Target, small nuclear ribonucleoprotein E from Entamoeba (possibly a single domain of it): MNRTKMTKAMILPVKFIVNLAKHKQRVSIWLFENTALRIEGTLSGFDQYINLVLTDTEEVYLKTNTRRKIGTILLKGENISVISKIEVR

Starting design, a 66-residue minibinder: FDFSGFSIEDLKELASSLKKKMKEIADNEEYYRVKNASREEFRQFKENQAAFYRDMLRALREKQAQ

Folding the sequences together gives this model.
Amino acid sequence: MNRTKMTKAMILPVKFIVNLAKHKQRVSIWLFENTALRIEGTLSGFDQYINLVLTDTEEVYLKTNTRRKIGTILLKGENISVISKIEVR
Amino acid sequence: FDFSGFSIEDLKELASSLKKKMKEIADNEEYYRVKNASREEFRQFKENQAAFYRDMLRALREKQAQ
């Protein structure tokens, strides 16, 4: 139930994003206007607009529970709805 | 960017963390080669980081001068 749900409700201030990047945390990112797909990756960079560099990134298709590895991406802050820490281990 | 809610220690931590990430990206260009963005878009991201860092240092100096 609850490991990923415990971290997904947060609306992120800059301090939270800095901490995730400092510890190279895996994050789950909910996309604005696309609820079928989440992005998971290691938070490796950021700017003041919350544009993010993610490494070892996967697309997670929720309806089929399938994953596609997409490497290193720049995710534009305008497309981000929620950033959650992933504690799967 | 409005840093008014940040303490001096918060700003030091924030600036140090951002500079470390900027250096990691600069030192490891191939590992951080983004696949979904143009070279110009990524250059803009790096410029954003640099501007953000400078703003953090400016805010820190202003708080320390109070």

The site spans a target helix, bearing V14, K15, V18, A21 and K22, and the strands and loops beside it, including S44 to Y49, N51, V53, T55 and T72 to L74. The binder's N-terminal loop and first helix lie against the target helix, its middle loop follows target T72 to L74, and its second helix covers the region around target F46 and D47. All structures and binding outcomes described here are computed rather than measured.

## Mutant 1: F52->T

The predicted consequence of F52->T, in the binder's second helix, is greatly weakened binding. Phenylalanine rests against target D47 and Q48. Threonine still touches Q48 and hydrogen bonds to its backbone, but no longer reaches D47. The new bond is apparently a poor exchange for the broad surface of the ring, and F52 stays.

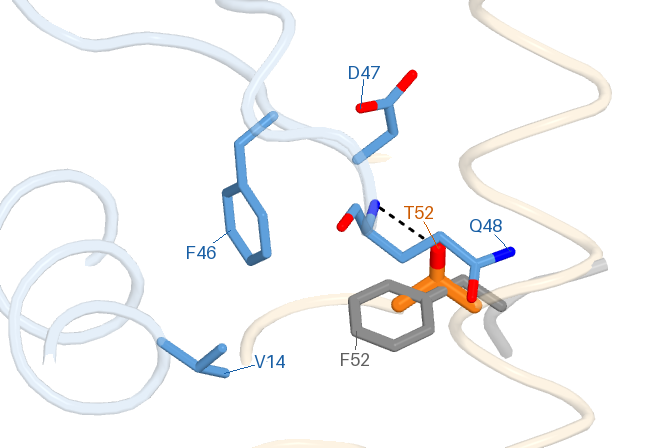
The F52->T edit, with the old side chain in gray, the new one in orange, and target V14, F46, D47 and Q48 in blue. These views use one predicted model apiece and draw its polar contacts as dashes; the text goes by what most predictions agree on, which may be fewer bonds.

## Mutant 2: F6->V

The F6->V variant brings neither gain nor loss in modelled binding. This N-terminal loop residue trades contact with target K15 for contact with target V14, while other contacts come and go, mostly along the first helix. The changes appear to cancel, so the starting design is kept.

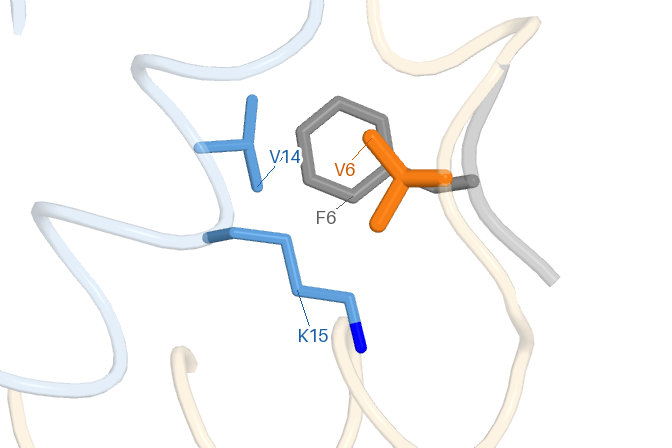
The F6->V edit beside target V14 and K15.

## Mutant 3: V34->F

For the V34->F variant, binding to the target is expected to deteriorate. Valine, in the middle loop, sits against target I73 and L74. Phenylalanine keeps both and adds target V53 and T72, while binder F45 loses contact with target G45. The ring may crowd the place where loop and second helix meet the target, so that touching more residues gives no better fit. The edit is dropped.

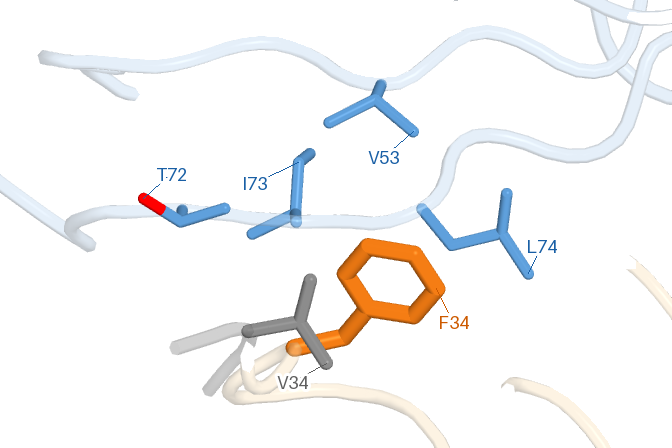
The V34->F edit with target V53, T72, I73 and L74.

## Mutant 4: S17->V

Given S17->V, in the first helix, predicted binding rises. Serine only grazes target V18 and K22, whereas valine settles against both and reaches target F46. Binder L14 also gains contact with target F46, and binder F6 with target V14. Replacing a small polar group with a branched nonpolar one plausibly completes a hydrophobic cluster around target V18 and F46. This mutant becomes the best design so far, and V17 is carried forward.

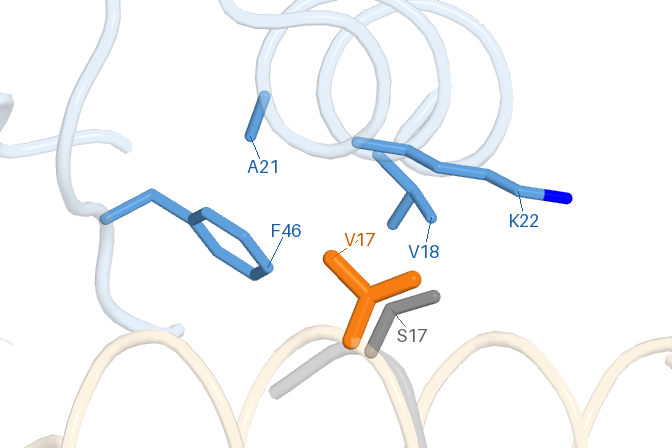
The S17->V edit with target V18, A21, K22 and F46.

## Mutant 5: F52->S

Introduced into the best design so far, F52->S is predicted to loosen binding severely. In this background the ring spans target F46, D47 and Q48. Serine retains only Q48, adding a hydrogen bond to its backbone, and binder L14 loses its contact with target F46. As with threonine, a small hydroxyl side chain seems unable to cover this surface. The edit is not kept.

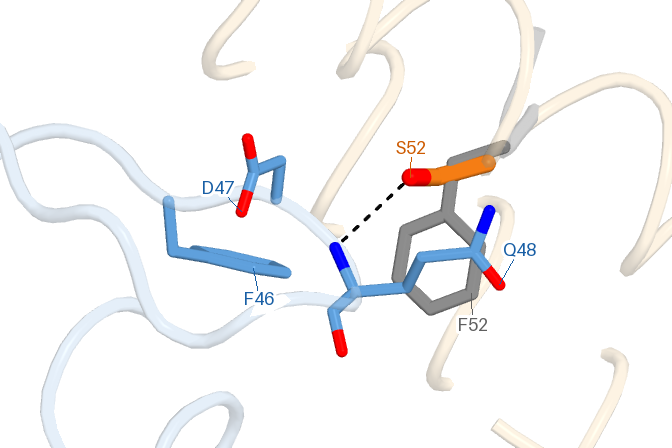
The F52->S edit beside target F46, D47 and Q48.

## Mutant 6: F45->L

The computed consequence of F45->L is weakened binding. From the second helix, phenylalanine contacts target G45, F46, D47, N51, V53 and L74. Leucine holds on to N51, V53 and L74 but gives up the G45 to D47 stretch, and binder F52 slips off target F46. Leucine is suitably nonpolar but probably too small to bridge the whole patch, so F45 remains.

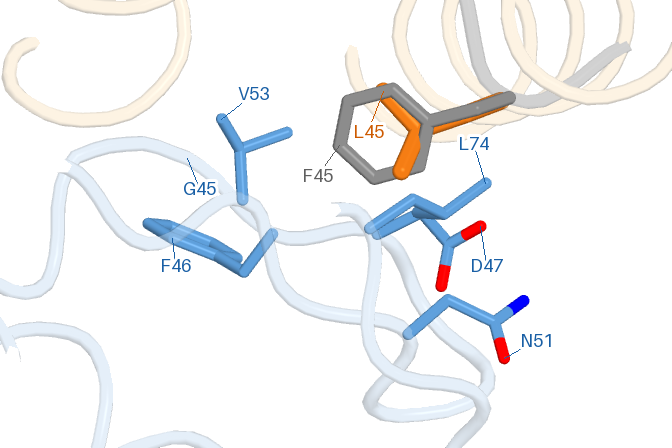
The F45->L edit among target G45, F46, D47, N51, V53 and L74.

## Mutant 7: Q49->Y

The Q49->Y variant is dropped, as it is predicted to bind far worse. Glutamine, in the second helix, hydrogen bonds to the backbone of target F46 and lies against target D47. The tyrosine mutant cannot be placed reliably on the target, so there are no new contacts to interpret. One possibility is that a bulky ring does not fit where the slender amide reaches the target backbone.

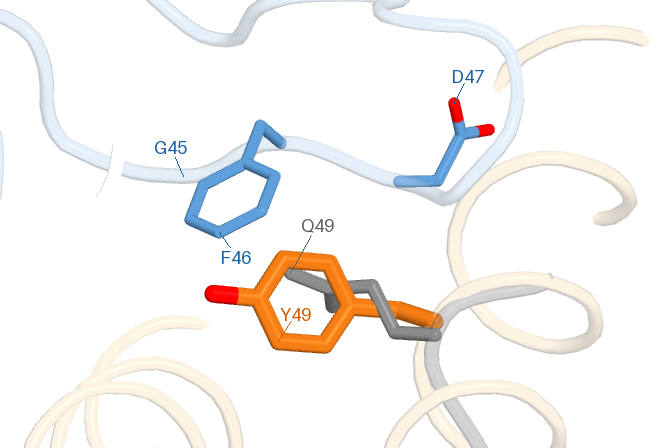
The Q49->Y edit with target G45, F46 and D47.

## Mutant 8: F52->N

For the F52->N variant, modelled binding deteriorates sharply. Asparagine touches target Q48 but leaves F46 and D47, and binder L14 and V17 both lose contact with target F46. A new salt bridge between binder E24 and target K24 does not make up the difference. The ring at position 52 may therefore support the wider hydrophobic cluster as well as its own contacts, and it is retained.

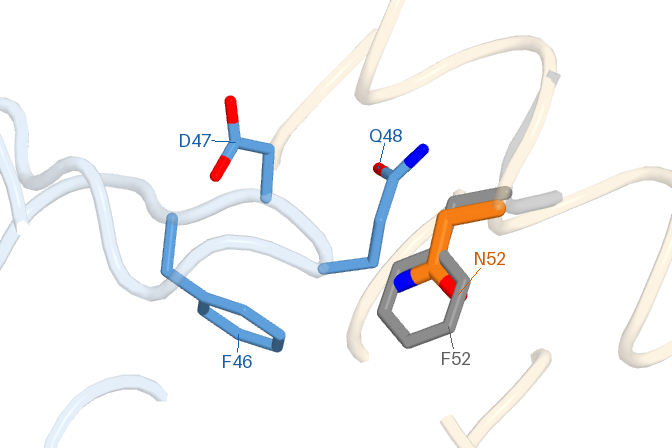
The F52->N edit beside target F46, D47 and Q48.

## Mutant 9: V34->S

Given V34->S, predicted binding stays about level. Serine keeps valine's contacts with target I73 and L74 and adds a hydrogen bond to the L74 backbone. Elsewhere, binder F6 and L14 lose contact with target V14 and F46, respectively. This loop position seems to tolerate a small polar side chain, but without a clear gain the edit is not adopted.

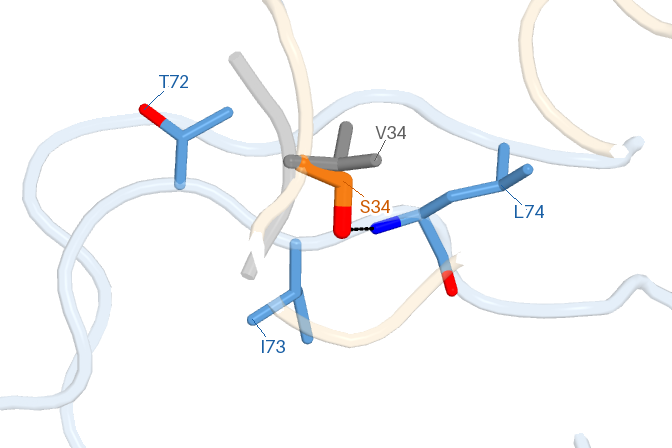
The V34->S edit with target T72, I73 and L74.

## Mutant 10: V34->P

Built into the best design so far, V34->P tightens computed binding. Proline touches target I73 and L74 just as valine does, but its loop neighbors gain: binder Y31 hydrogen bonds to target D56, and binder Y32 meets target S44. Because proline restricts backbone rotation, it may hold the loop in a shape that matches the target strand. This mutant becomes the best design so far, carrying both V17 and P34.

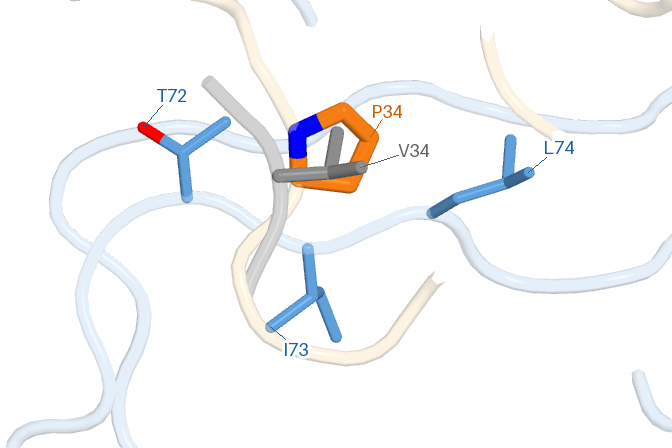
The V34->P edit with target T72, I73 and L74.

## Mutant 11: P34->K

Once P34->K is made, the predicted interaction is badly undermined. Lysine still contacts target I73 and L74, but binder Y31 and K35 both lose their backbone hydrogen bonds to target T72, and Y31 loses its bond to target D56. A long, flexible, charged residue probably disturbs the loop's alignment, with the cost falling on its neighbors. P34 stays.

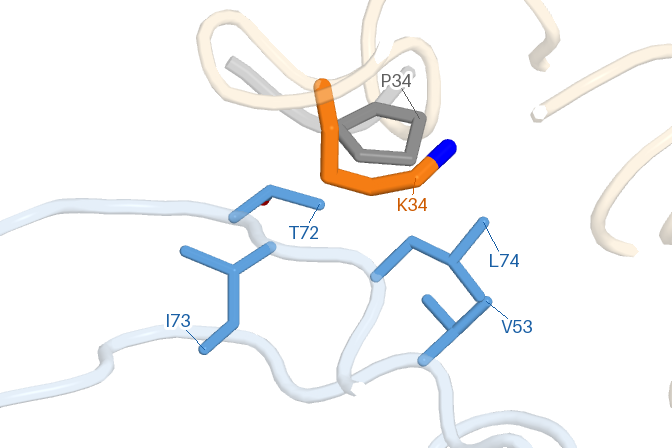
The P34->K edit with target V53, T72, I73 and L74.

## Mutant 12: Q49->R

The expected consequence of Q49->R is weakened binding. Arginine lies against target F46 and D47 but lacks glutamine's hydrogen bond to the F46 backbone, and it forms no salt bridge with D47 despite the opposite charge. Binder V17 and F52 also lose contact with target F46. The longer side chain seems to sacrifice a well-placed bond and disturb nearby packing, so Q49 is kept.

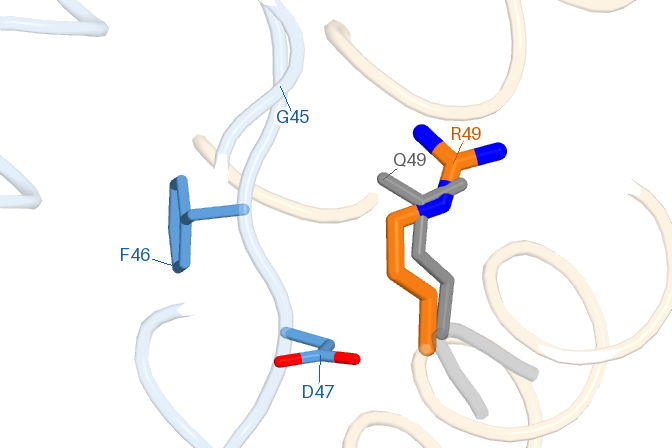
The Q49->R edit beside target G45, F46 and D47.

## Mutant 13: K35->Q

The K35->Q variant shows no real gain or loss in predicted binding. This middle-loop residue pairs backbone to backbone with target T72. Glutamine preserves that hydrogen bond and adds another from its side chain to the T72 backbone. The main chain, common to both residues, probably does the useful work here. The edit is not carried forward.

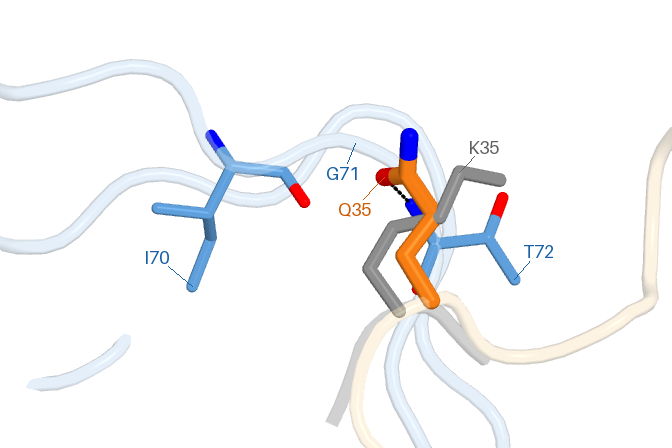
The K35->Q edit with target I70, G71 and T72.

## Mutant 14: I25->T

For the I25->T variant, binding is expected to persist essentially unchanged. Isoleucine, in the first helix, only brushes target S44, and threonine makes no consistent contact with the target. There appears to be little to lose at so peripheral a position, and the best design so far stands.

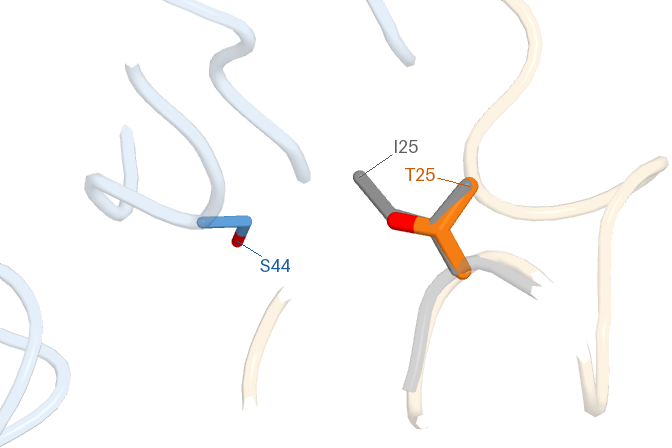
The I25->T edit near target S44.

## Mutant 15: D10->E

Given D10->E, modelled binding stays roughly level. Both acids form a salt bridge from the first helix to target K15. Glutamate loses aspartate's close packing against that lysine, while the backbone of binder G5 gains a hydrogen bond to it. With the charge pair intact, side-chain length seems to matter little. D10 is retained.

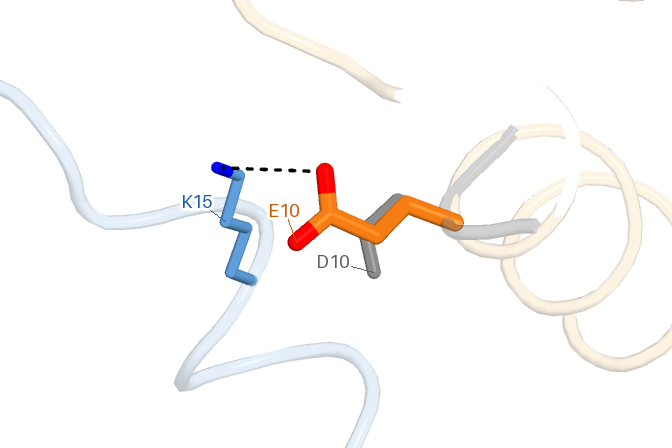
The D10->E edit beside target K15.

## Mutant 16: F52->L

Placed in the best design so far, F52->L loosens predicted binding. Leucine reaches the same target residues as phenylalanine, F46, D47 and Q48, although binder V17 loses contact with target F46. The penalty is milder than with threonine, serine or asparagine, suggesting that nonpolar bulk does part of the job and a flat aromatic face does it better. The edit is dropped.

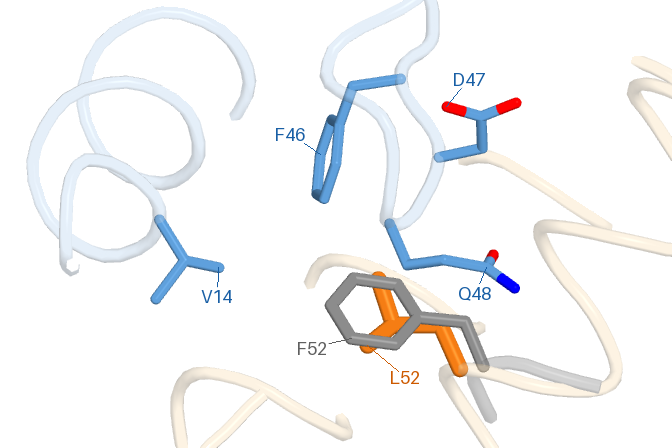
The F52->L edit with target V14, F46, D47 and Q48.

## Mutant 17: F45->Q

Once F45->Q is made, the computed interaction is greatly weakened. Of the broad target patch under phenylalanine, glutamine touches only L74. The losses extend across the interface, as binder V17 and L18 leave target F46 and binder F1 leaves target V14. This suggests that the ring helps seat the entire binder, which a flexible polar side chain cannot do. F45 stays.

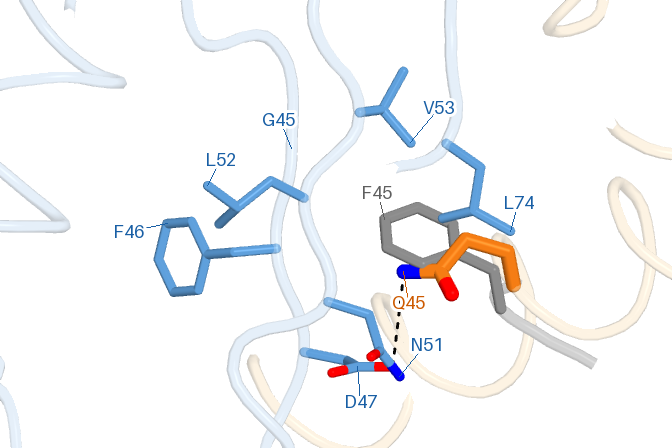
The F45->Q edit among target G45, F46, D47, N51, V53 and L74.

## Mutant 18: F45->Y

The predicted consequence of F45->Y is preserved binding. Tyrosine keeps the ring's contacts with target F46, D47, N51, V53 and L74, and hydrogen bonds to the backbone of target G45 and F46. Set beside leucine and glutamine, it points to the aromatic ring as the important feature. The new bonds may only repay the cost of removing the hydroxyl from water, and the edit is not adopted.

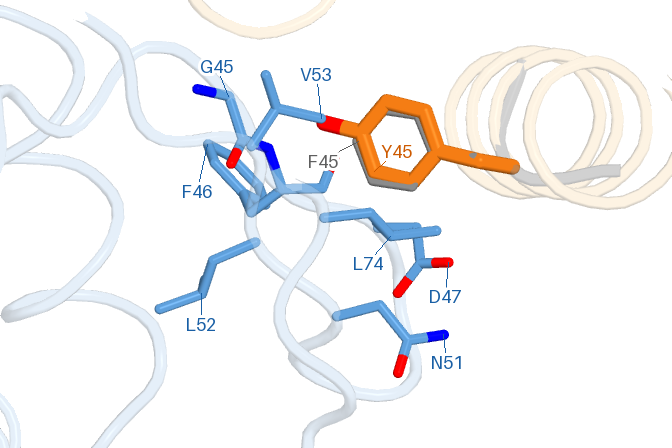
The F45->Y edit among target G45, F46, D47, N51, V53 and L74.

## Final design

The best design overall is mutant 10, which combines S17->V and V34->P. It is predicted to bind far better than the starting design, and its interface is modelled with confidence.

Final sequence: FDFSGFSIEDLKELASVLKKKMKEIADNEEYYRPKNASREEFRQFKENQAAFYRDMLRALREKQAQ

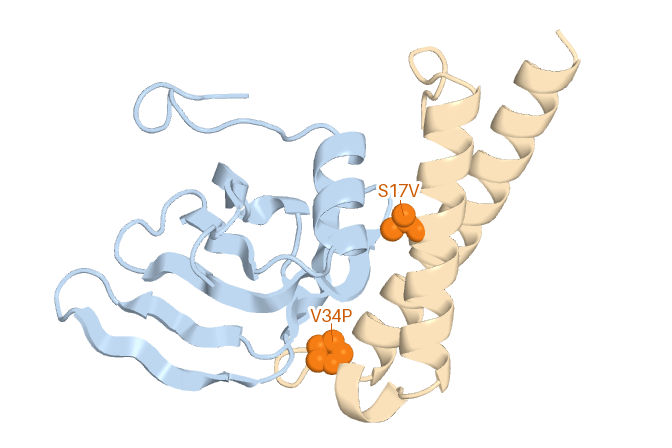
The whole final complex, with the target in pale blue, the binder in pale orange, and the changed binder side chains V17 and P34 as orange spheres.

## What this target wants from a binder

The predictions favor an interface built around target F46, with aromatic rings at binder positions 45 and 52. Position 45 accepts phenylalanine or tyrosine, spanning from target F46 and D47 to V53 and L74. Position 52 does best with phenylalanine over target F46 to Q48. At either position leucine is worse, and the nonaromatic polar residues tried are far worse. Between them, position 49 favors glutamine, bonded to the backbone of target F46, over the larger arginine or tyrosine.

In the first helix, valine is favored over serine at position 17, where it joins binder L14 and L18 against target F46. In the middle loop, position 34 favors a compact residue: proline is best, valine and serine are about equal, and phenylalanine and lysine are to be avoided. The loop's backbone hydrogen bonds to target T72 appear worth protecting.

Binder positions 6, 10, 25 and 35 each tolerate the one substitution tried, though the edit at position 10 keeps the negative charge facing target K15. An added hydrogen bond or salt bridge is no guarantee of better predicted binding, particularly when it comes at the expense of packing around target F46.